The starting design is an antibody Fv modelled against a bacteriophage protein.

Starting design: VH: QVQLQQSGPRLVRPSQTLSLTCAISGDKASSSQYEWSWIRQSPSRGLEWLGRTHLKHPGLNDYAVSVKSRITVNPDTSRNQFTLQLNSVTPEDTALYYCARDFVTPEYLVYHFDYWGQGTLVTVSS VL: QSALTQPASVSGSPGQSITISCTGTSSVLGYWNAVSWYQQHPDKAPKVLLYEVSKRPSGVSSRFSGSKSGNTASLTISGLQAEDQADYHCSSDTINNQYVFGGGTKLTVL

Target: MRKNRRFTVEDLKEYSISKGYVLEFHRYKKVFTLRKAENPASWSWVYFPHTEDKLVELVDDLTYEGWLIAIDKTITEISEPDKINL

Folding the sequences together gives this model.
Amino acid sequence: MRKNRRFTVEDLKEYSISKGYVLEFHRYKKVFTLRKAENPASWSWVYFPHTEDKLVELVDDLTYEGWLIAIDKTITEISEPDKINL
Amino acid sequence: QVQLQQSGPRLVRPSQTLSLTCAISGDKASSSQYEWSWIRQSPSRGLEWLGRTHLKHPGLNDYAVSVKSRITVNPDTSRNQFTLQLNSVTPEDTALYYCARDFVTPEYLVYHFDYWGQGTLVTVSS
Amino acid sequence: QSALTQPASVSGSPGQSITISCTGTSSVLGYWNAVSWYQQHPDKAPKVLLYEVSKRPSGVSSRFSGSKSGNTASLTISGLQAEDQADYHCSSDTINNQYVFGGGTKLTVL
């Protein structure tokens, strides 16, 4: 199994920027946030992709694929705040 | 703007559960982006933050250590409301209870309360 | 006891400046700029005056200013007015995901 695809926080930030968003890690709170580059007031916490009740705390909490799903899901929550349930 | 309207009983017996409801109106879109807290005030202890919830993400609730074993804050997104349940109350739980909207600043991810309910005085006595 | 210490009361005359202190520990105040200040008139809910030490929400007078040095935050009210007579509460996040208030300060205007 090739779950161990190497990636860095910079790879995740580059993916986020390609979508118009800025990914940030907050050291003391141990959380990640995603915010619109053009409108910093539009932001959200980054949740685990399989549950909305847990925040990602470490880069290593997810695989690269898991991170892309988490980022995309968070972008959807920021852009469509009314309804997220699928 | 946002309005917070509280409801619930004003007298609770010792050992029972204190339950209060906070109805949110004025901006339903912003309710899905904010967190919501209960805060109480008494002459002996001043203001005390009790706990918070997110209407979409109830597993992210945070509770004050002093009440963590007895408190639940429940969202009700279908009614744009949230509730406080405080179990096993004693006379020390007598206080003026407020609900409030948490605002999280994006720079430091720190909280303040920008809208407050009207307050509900709850007396715990026999 | 409150994790944030405020004087129980302060007083001032109209037109003067007064300062209310709020002192905590590194885990409450020293690590970040999380201090907020609330004004509370009798029989009313608190109203936020300042957040992140010194930021004012829209509609709050520039007579209210805030600062922090080490573990002590300060609220300064310049040009004191009769309507400023109220209770003032400081607050802060902590590093343990708690939120704490000071004991409150009663401001009396001459």
């Amino acid at each position: 199994m090739r779950k161990n695809r190497r990636f860095t926080v910079e790879d995740l930030k580059e993916y986020s920027i390609s979508k118009g968003y800025v990914l940030e890690f907050h050291r003391y709170k141990k959380v990640f946030t995603l915010r619109k580059a053009e409108n910093p007031a539009s932001w959200s916490w980054v949740y685990f992709p399989h549950t909305e009740d847990k925040l990602v705390e470490l880069v290593d909490d997810l695989t690269y694929e898991g991170w892309l799903i988490a980022i995309d899901k968070t972008i959807t929550e920021i852009s469509e705040p009314d309804k997220i349930n699928l | 703007q946002v309005q917070l309207q509280q409801s619930g009983p004003r007298l609770v017996r010792p050992s029972q559960t204190l339950s209060l409801t906070c109805a949110i109106s004025g901006d339903k879109a912003s309710s899905s982006q904010y967190e919501w807290s209960w805060i109480r005030q008494s002459p002996s202890r001043g203001l005390e933050w009790l706990g918070r919830t997110h209407l979409k993400h109830p597993g992210l609730n945070d509770y004050a250590v002093s009440v963590k074993s007895r408190i639940t804050v429940n969202p009700d997104t279908s009614r744009n409301q949230f509730t406080l349940q405080l179990n096993s109350v004693t006379p020390e739980d007598t206080a003026l209870y407020y609900c409030a909207r948490d605002f999280v600043t994006p720079e430091y991810l720190v909280y303040h309360f920008d809208y407050w309910g009207q307050g509900t005085l709850v007396t715990v006595s026999s | 006891q409150s994790a944030l210490t405020q004087p129980a009361s302060v007083s001032g005359s109209p037109g003067q400046s007064i300062t209310i202190s709020c002192t905590g520990t590194s885990s409450v105040l020293g690590y970040w700029n999380a201090v907020s200040w609330y004004q509370q008139h009798p029989d009313k809910a608190p109203k936020v005056l300042l957040y992140e030490v010194s930021k004012r929400p829209s509609g709050v007078s520039s007579r209210f200013s805030g600062s922090k040095s080490g573990n002590t935050a300060s609220l300064t009210i310049s040009g004191l007015q009769a309507e400023d007579q109220a209770d003032y509460h400081c607050s802060s996040d902590t590093i343990n995901n708690q939120y704490v208030f000071g004991g409150g300060t009663k401001l009396t205007v001459l």

Every verdict on binding here comes from a computed assessment of the interface, and the structures too are predicted rather than measured. Numbering runs sequentially along each chain. Binder residues carry VH or VL, and all others are the target's.

In CDR-H3, VH Val104, Pro106 and Leu109 cover a strand surface bearing the target's Trp43 and Trp45. In CDR-H2, VH His57 hydrogen-bonds to Tyr47, Glu77 and the Glu52 backbone, while VH Leu60 rests against Tyr47, Asp53 and Leu55. VL Trp32 lies against the loop residue Lys29, which forms a salt bridge with VL Asp93.

The first variant changes VH serine 30 to threonine and VH glutamate 35 to phenylalanine, both in CDR-H1. Predicted affinity rises sharply. Where serine had no stable contact, VH Thr30 hydrogen-bonds to the Pro81 backbone and meets Ile84. VH Phe35 lies against Trp45, which glutamate only grazed. An aromatic ring plausibly suits the indole better than a carboxylate, though either substitution could be responsible. This becomes the working design.

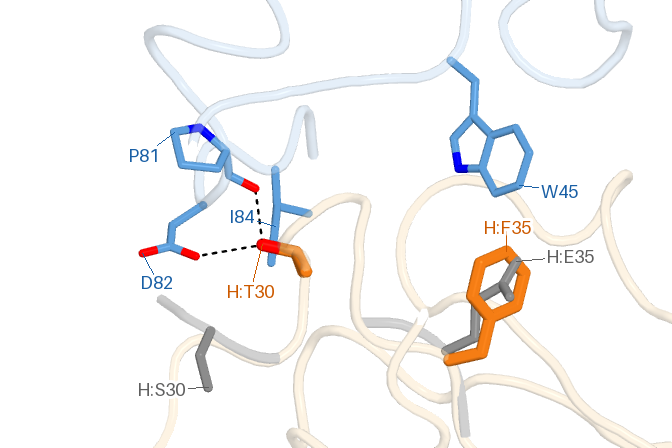
VH serine 30 to threonine and glutamate 35 to phenylalanine, with the old binder overlaid on the new pose, old side chains gray, new ones orange, and target Trp45, Pro81 and Ile84 blue. These views use one predicted model apiece and draw its polar contacts as dashes; the description keeps to bonds found in a majority of the models.

With VH alanine 29 changed to glycine, serine 32 to aspartate and phenylalanine 35 to tyrosine, predicted affinity falls steeply. VH Ser32 and Phe35 had rested on the target's Ser44 and Trp45, respectively. The variant cannot be placed reliably, so its contacts offer no explanation.

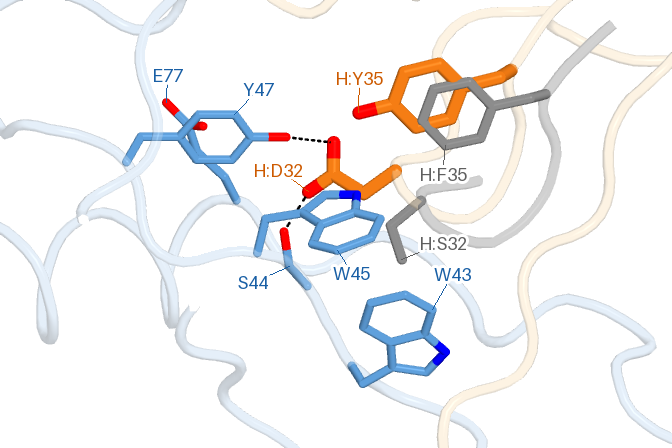
VH serine 32 to aspartate and phenylalanine 35 to tyrosine, with target Ser44, Trp45 and Glu77.

Changing VH serine 32 to isoleucine and VH valine 104 to serine leaves predicted affinity about level. VH Ile32 keeps Ser44 and reaches Glu77, while the small, polar VH Ser104 gives up valine's packing against both tryptophans. Gain and loss may cancel, and neither substitution is kept.

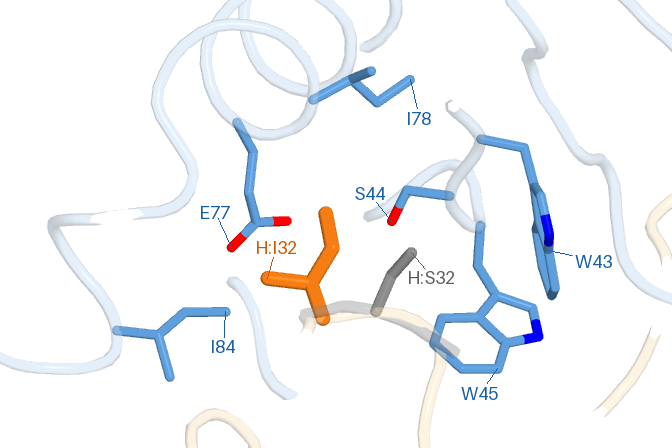
VH serine 32 to isoleucine, with target Ser44, Trp45 and Glu77.

The next variant takes VH threonine 30 to serine, VL aspartate 93 to glutamate and VL asparagine 97 to aspartate. Predicted affinity falls. VH Ser30 still meets Ile84 but lacks the bond to Pro81. In CDR-L3, VL Glu93 preserves the salt bridge to Lys29, whereas VL Asp97 loses asparagine's hydrogen bond to it. The missing bonds may explain the decline.

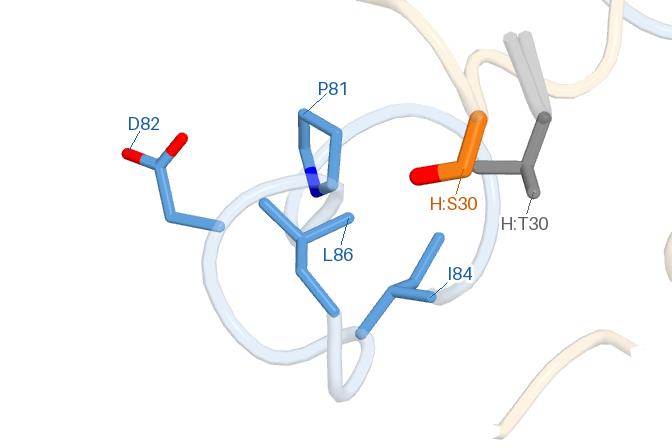
VH threonine 30 to serine, with target Pro81, Asp82 and Ile84.

When VH glycine 59 goes to aspartate and VH glutamate 107 to arginine, predicted affinity drops sharply. Glycine's backbone had bonded to Asp53, and glutamate had brushed His26. Now VH Asp59 sits near Glu57 and VH Arg107 near Arg35, suggesting charge repulsion at both sites. The binder shifts and loses its Lys29 salt bridge.

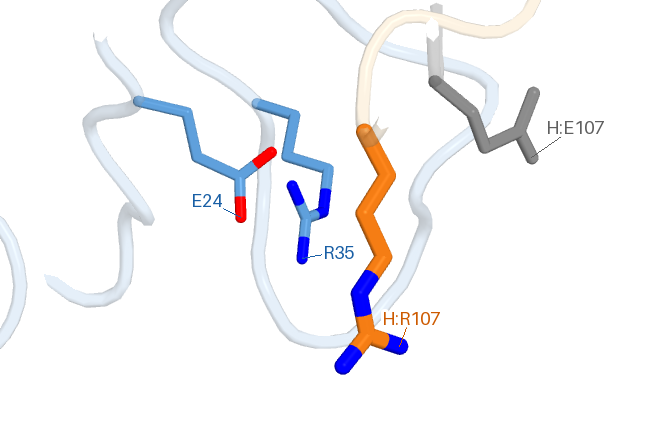
VH glutamate 107 to arginine, with target Glu24 and Arg35.

VH serine 32 to tryptophan, valine 104 to tryptophan and glutamate 107 to glutamine together lower predicted affinity. VH Trp32 bonds through its backbone to Trp45 but leaves Ser44, VH Trp104 extends to His26, Lys29 and Thr33, and VH Gln107 meets Arg35 and Pro40. However, the binder moves and VH His57 loses Glu52. The bulk seems to add local contact at the expense of fit elsewhere.

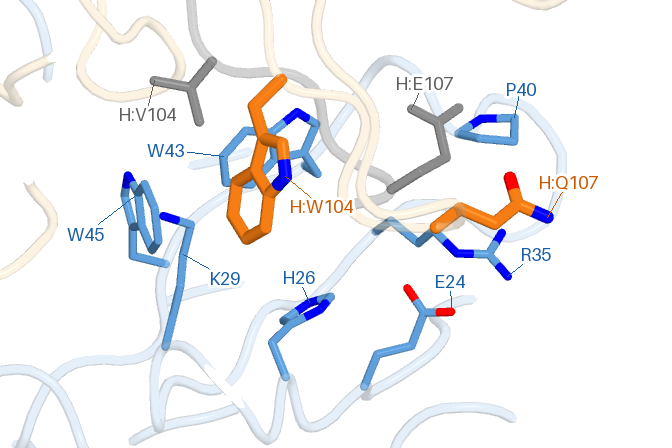
VH valine 104 to tryptophan and glutamate 107 to glutamine, with target His26, Arg35, Trp43 and Trp45.

Taking VH serine 32 to tyrosine and VH histidine 57 to tyrosine sends predicted affinity far down. VH Tyr32 leaves Ser44 and only skims Trp45 and Glu77. VH Tyr57 still lies against Tyr47 and Glu52 but makes none of histidine's hydrogen bonds, which probably depend on the compact imidazole's geometry.

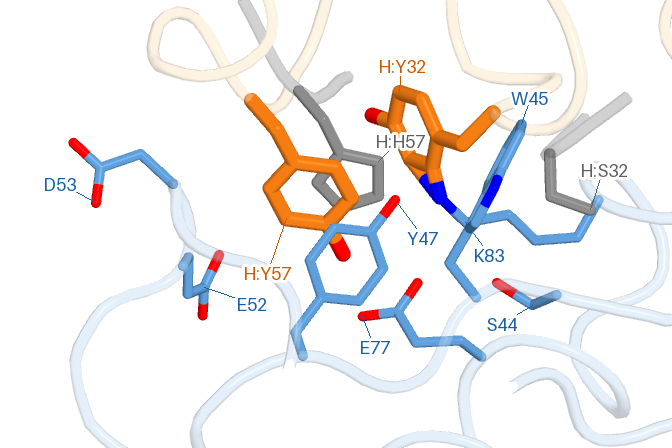
VH histidine 57 to tyrosine and serine 32 to tyrosine, with target Ser44, Tyr47, Glu52 and Glu77.

In CDR-H2, VH lysine 56 goes to alanine and VH glycine 59 to glutamate, and predicted affinity falls. Alanine touches Ile84 but cannot replace lysine's salt bridge to Glu77 or its bond to the Lys83 backbone. VH Glu59 trades glycine's backbone bond to Asp53 for a hydrogen bond to Tyr47 and some packing, apparently too little compensation.

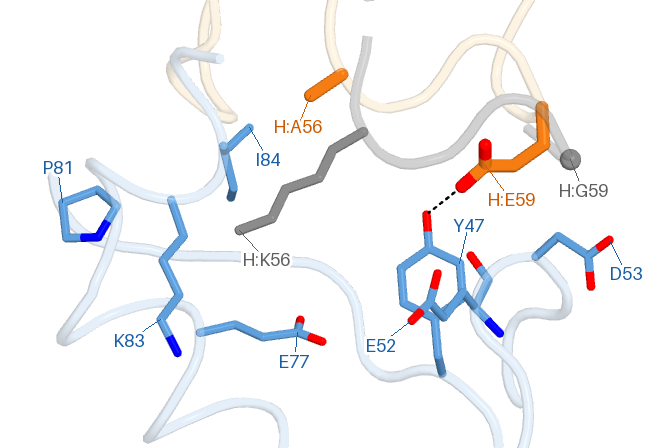
VH lysine 56 to alanine and glycine 59 to glutamate, with target Tyr47, Asp53, Glu77 and Lys83.

In CDR-H1, VH serine 31 goes to alanine and VH glutamine 33 to methionine, and predicted affinity rises. VH Ala31 stays marginal beside Pro81, and VH Met33 rests on Trp43 as glutamine did. The contacts do not explain the gain, though a less polar side chain may suit the indole. This variant becomes the working design.

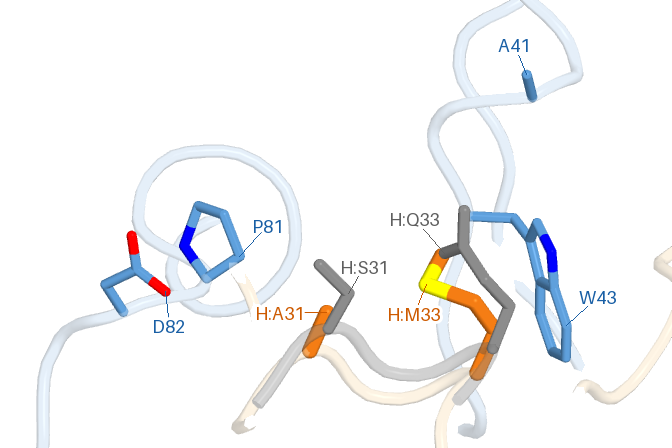
VH glutamine 33 to methionine and serine 31 to alanine, with target Trp43, Pro81 and Asp82.

Pairing VH phenylalanine 35 to methionine with VH leucine 60 to glutamate brings a large fall in predicted affinity. VH Met35 loses the ring's hold on Trp45. VH Glu60 retains Leu55, bonds to its backbone and reaches Lys54, but hydrogen bonds to Tyr47 disappear elsewhere. The losses appear to outweigh the additions.

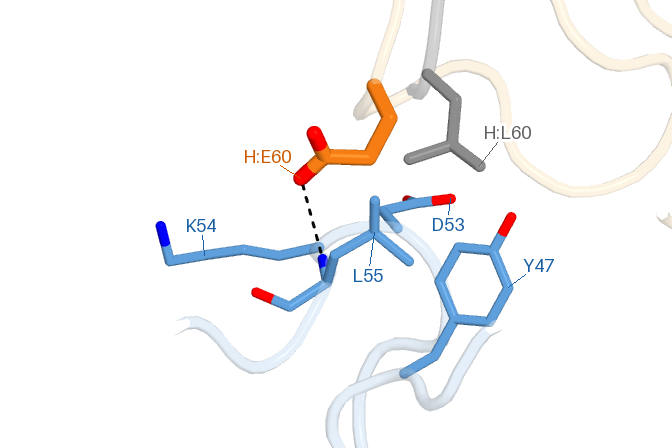
VH leucine 60 to glutamate, with target Tyr47, Lys54 and Leu55.

Another variant combines VH phenylalanine 35 to isoleucine with VH leucine 109 to tyrosine. Predicted affinity falls steeply. VH Ile35 still meets Trp45, and VH Tyr109 adds Val31 and a hydrogen bond to Trp45 to leucine's contacts. Yet the binder is displaced and CDR-H1 loses bonds to Trp45, Pro81 and Asp82, so tyrosine may be too large for this spot.

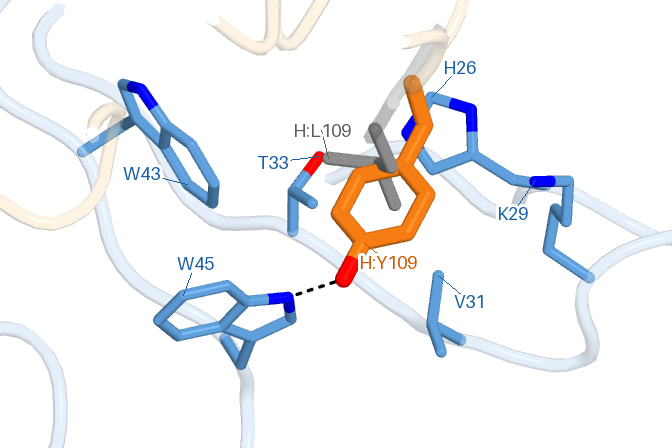
VH leucine 109 to tyrosine, with target His26, Val31, Trp43 and Trp45.

Changing VH methionine 33 to glutamine and VH phenylalanine 35 to glutamine lowers predicted affinity. The old side chains lay firmly against Trp43 and Trp45, while the amides hardly reach them, consistent with this surface preferring nonpolar cover.

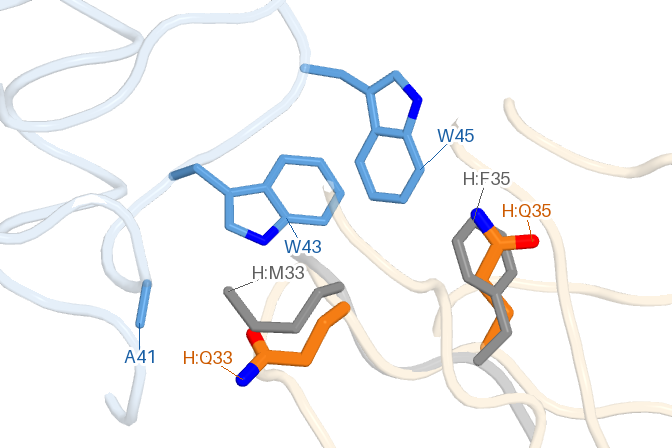
VH methionine 33 to glutamine and phenylalanine 35 to glutamine, with target Trp43 and Trp45.

With VH leucine 60 changed to tyrosine, VH threonine 105 to tyrosine and VL aspartate 93 to glutamate, predicted affinity falls a long way. Previously, leucine met Leu55, threonine grazed Trp43 and aspartate paired with Lys29. No dependable arrangement emerges for the variant, leaving the cause open.

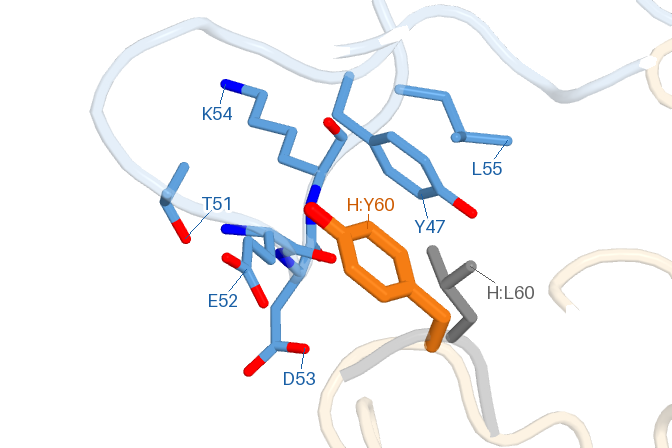
VH leucine 60 to tyrosine, overlaid on the earlier design's pose, with target Tyr47, Asp53 and Leu55.

VH threonine 30 to asparagine, serine 32 to alanine and tyrosine 111 to arginine together raise predicted affinity. VH Asn30 loses the Pro81 bond. VH Ala32 keeps its Ser44 packing and backbone bond to Trp45 but sheds serine's hydrogen bonds to Ser44, Tyr47 and Glu77. In CDR-H3, VH Arg111 has no lasting contact where tyrosine brushed Lys29 and Trp45. Although VL Ile95 newly meets Tyr28, the contacts do not readily explain the rise. All three substitutions enter the working design.

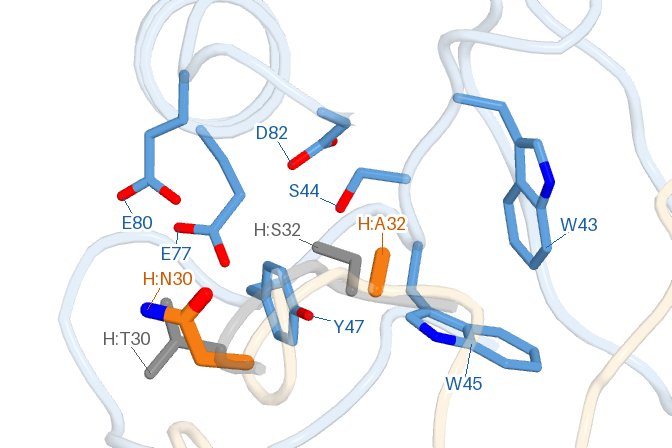
VH serine 32 to alanine and threonine 30 to asparagine, with target Ser44, Trp45, Tyr47 and Glu77.

Next come VH histidine 57 to lysine, valine 104 to isoleucine and leucine 109 to tyrosine. Predicted affinity drops sharply. VH Lys57 forms a salt bridge with Glu77 but gives up histidine's bonds to Tyr47 and Asp53, and VH Ile104 loses Trp45. VH Tyr109 again broadens its contacts while the binder shifts, strengthening the suspicion of crowding.

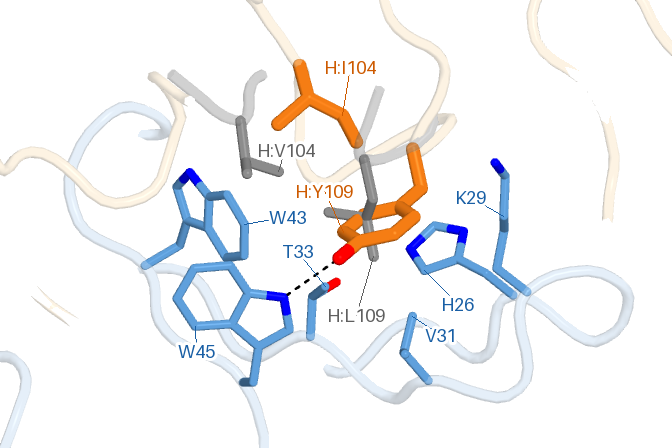
VH leucine 109 to tyrosine and valine 104 to isoleucine, with target His26, Thr33, Trp43 and Trp45.

After VH methionine 33 goes to glutamine and VH tyrosine 34 to phenylalanine, predicted affinity is essentially unchanged. VH Gln33 keeps the Trp43 contact, and neither ring at VH 34 engages the target. Methionine appears dispensable here, but the working design stays as it is.

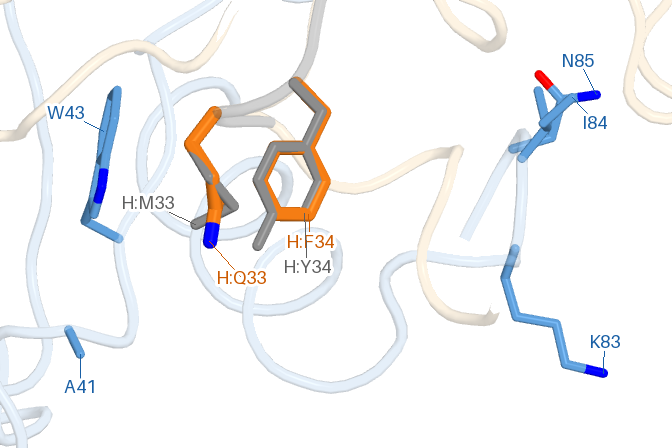
VH methionine 33 to glutamine and tyrosine 34 to phenylalanine, with target Ala41, Trp43 and Ile84.

When VH methionine 33 to glutamine is paired instead with VL isoleucine 95 to glutamate, predicted affinity falls. VH Gln33 still meets Trp43, but VL Glu95 leaves Tyr28, and VL Thr94 and VL Asn97 lose their bonds to Lys29. Since the preceding variant tolerates glutamine, the VL substitution is the likelier cause.

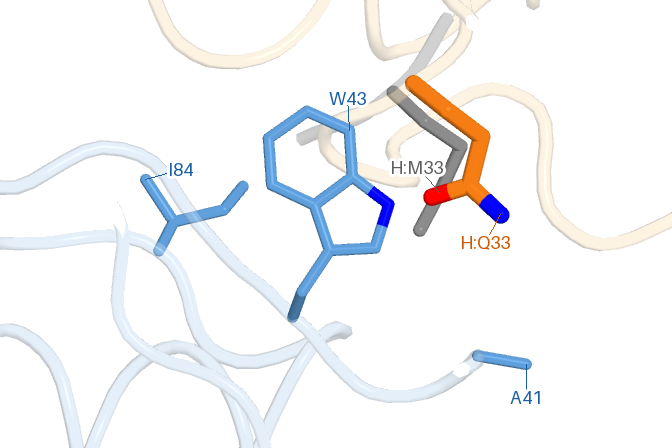
VH methionine 33 to glutamine, with target Ala41, Trp43 and Ile84.

With VH aspartate 27 changed to tryptophan and VH histidine 112 to tyrosine, predicted affinity holds about steady. Neither original residue engages the target. VH Trp27 merely brushes Asn85 and VH Tyr112 stays clear, which fits peripheral roles, although VH Lys56 loses its salt bridge. Neither substitution is kept.

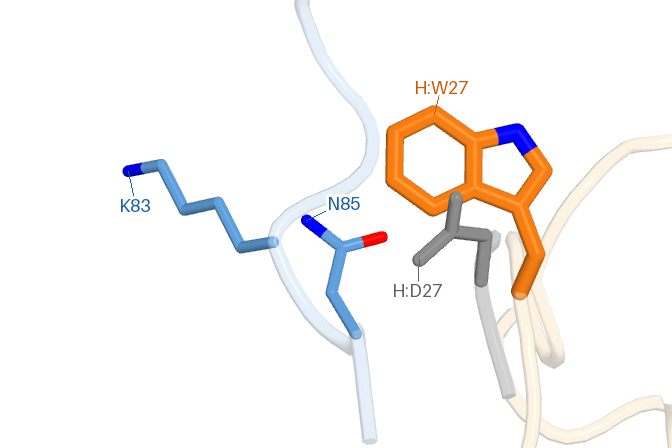
VH aspartate 27 to tryptophan, with target Lys83 and Asn85.

The best of the series is the working design carrying VH Asn30, Ala31, Ala32, Met33, Phe35 and Arg111. Its predicted affinity is far above the start's, and its interface is modelled with confidence.

Final design: VH: QVQLQQSGPRLVRPSQTLSLTCAISGDKANAAMYFWSWIRQSPSRGLEWLGRTHLKHPGLNDYAVSVKSRITVNPDTSRNQFTLQLNSVTPEDTALYYCARDFVTPEYLVRHFDYWGQGTLVTVSS VL: QSALTQPASVSGSPGQSITISCTGTSSVLGYWNAVSWYQQHPDKAPKVLLYEVSKRPSGVSSRFSGSKSGNTASLTISGLQAEDQADYHCSSDTINNQYVFGGGTKLTVL

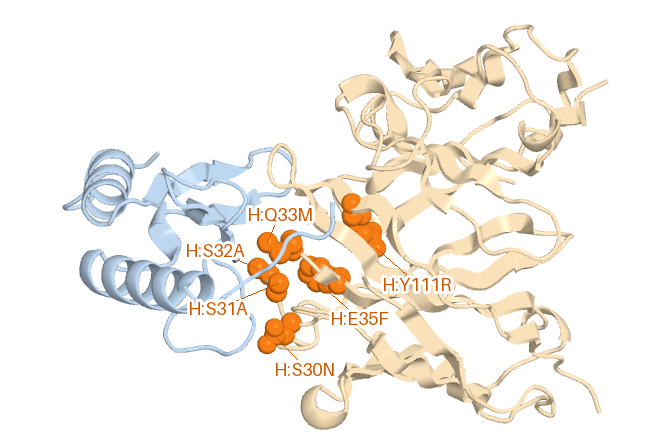
The whole final complex, with the target pale blue, the binder pale orange and side chains that differ from the start as orange spheres.

The predictions favor close-fitting, nonpolar cover over Trp43 and Trp45: phenylalanine at VH 35, valine at VH 104, proline at VH 106 and leucine at VH 109, with methionine or glutamine at VH 33. Beside Ser44, a small alanine at VH 32 suffices. The neighbouring polar patch is best served by VH His57 bonding to Tyr47, Asp53 and Glu77, supported by VH Lys56 at Glu77, VH Gly59 at Asp53 and VH Leu60 on Leu55. At the Tyr28 and Lys29 loop, the models favor aromatic VL Trp32, hydrophobic VL Ile95, acidic VL Asp93 and hydrogen bonds from VL Asn97 and the VL Thr94 backbone.

Because the substitutions come in groups, these preferences remain inferences. The predictions argue against replacing VH Phe35 or VH His57, placing like charges near Arg35 or Glu57, and adding large rings at VH 104 or VH 109, where broader contact comes with a displaced binder.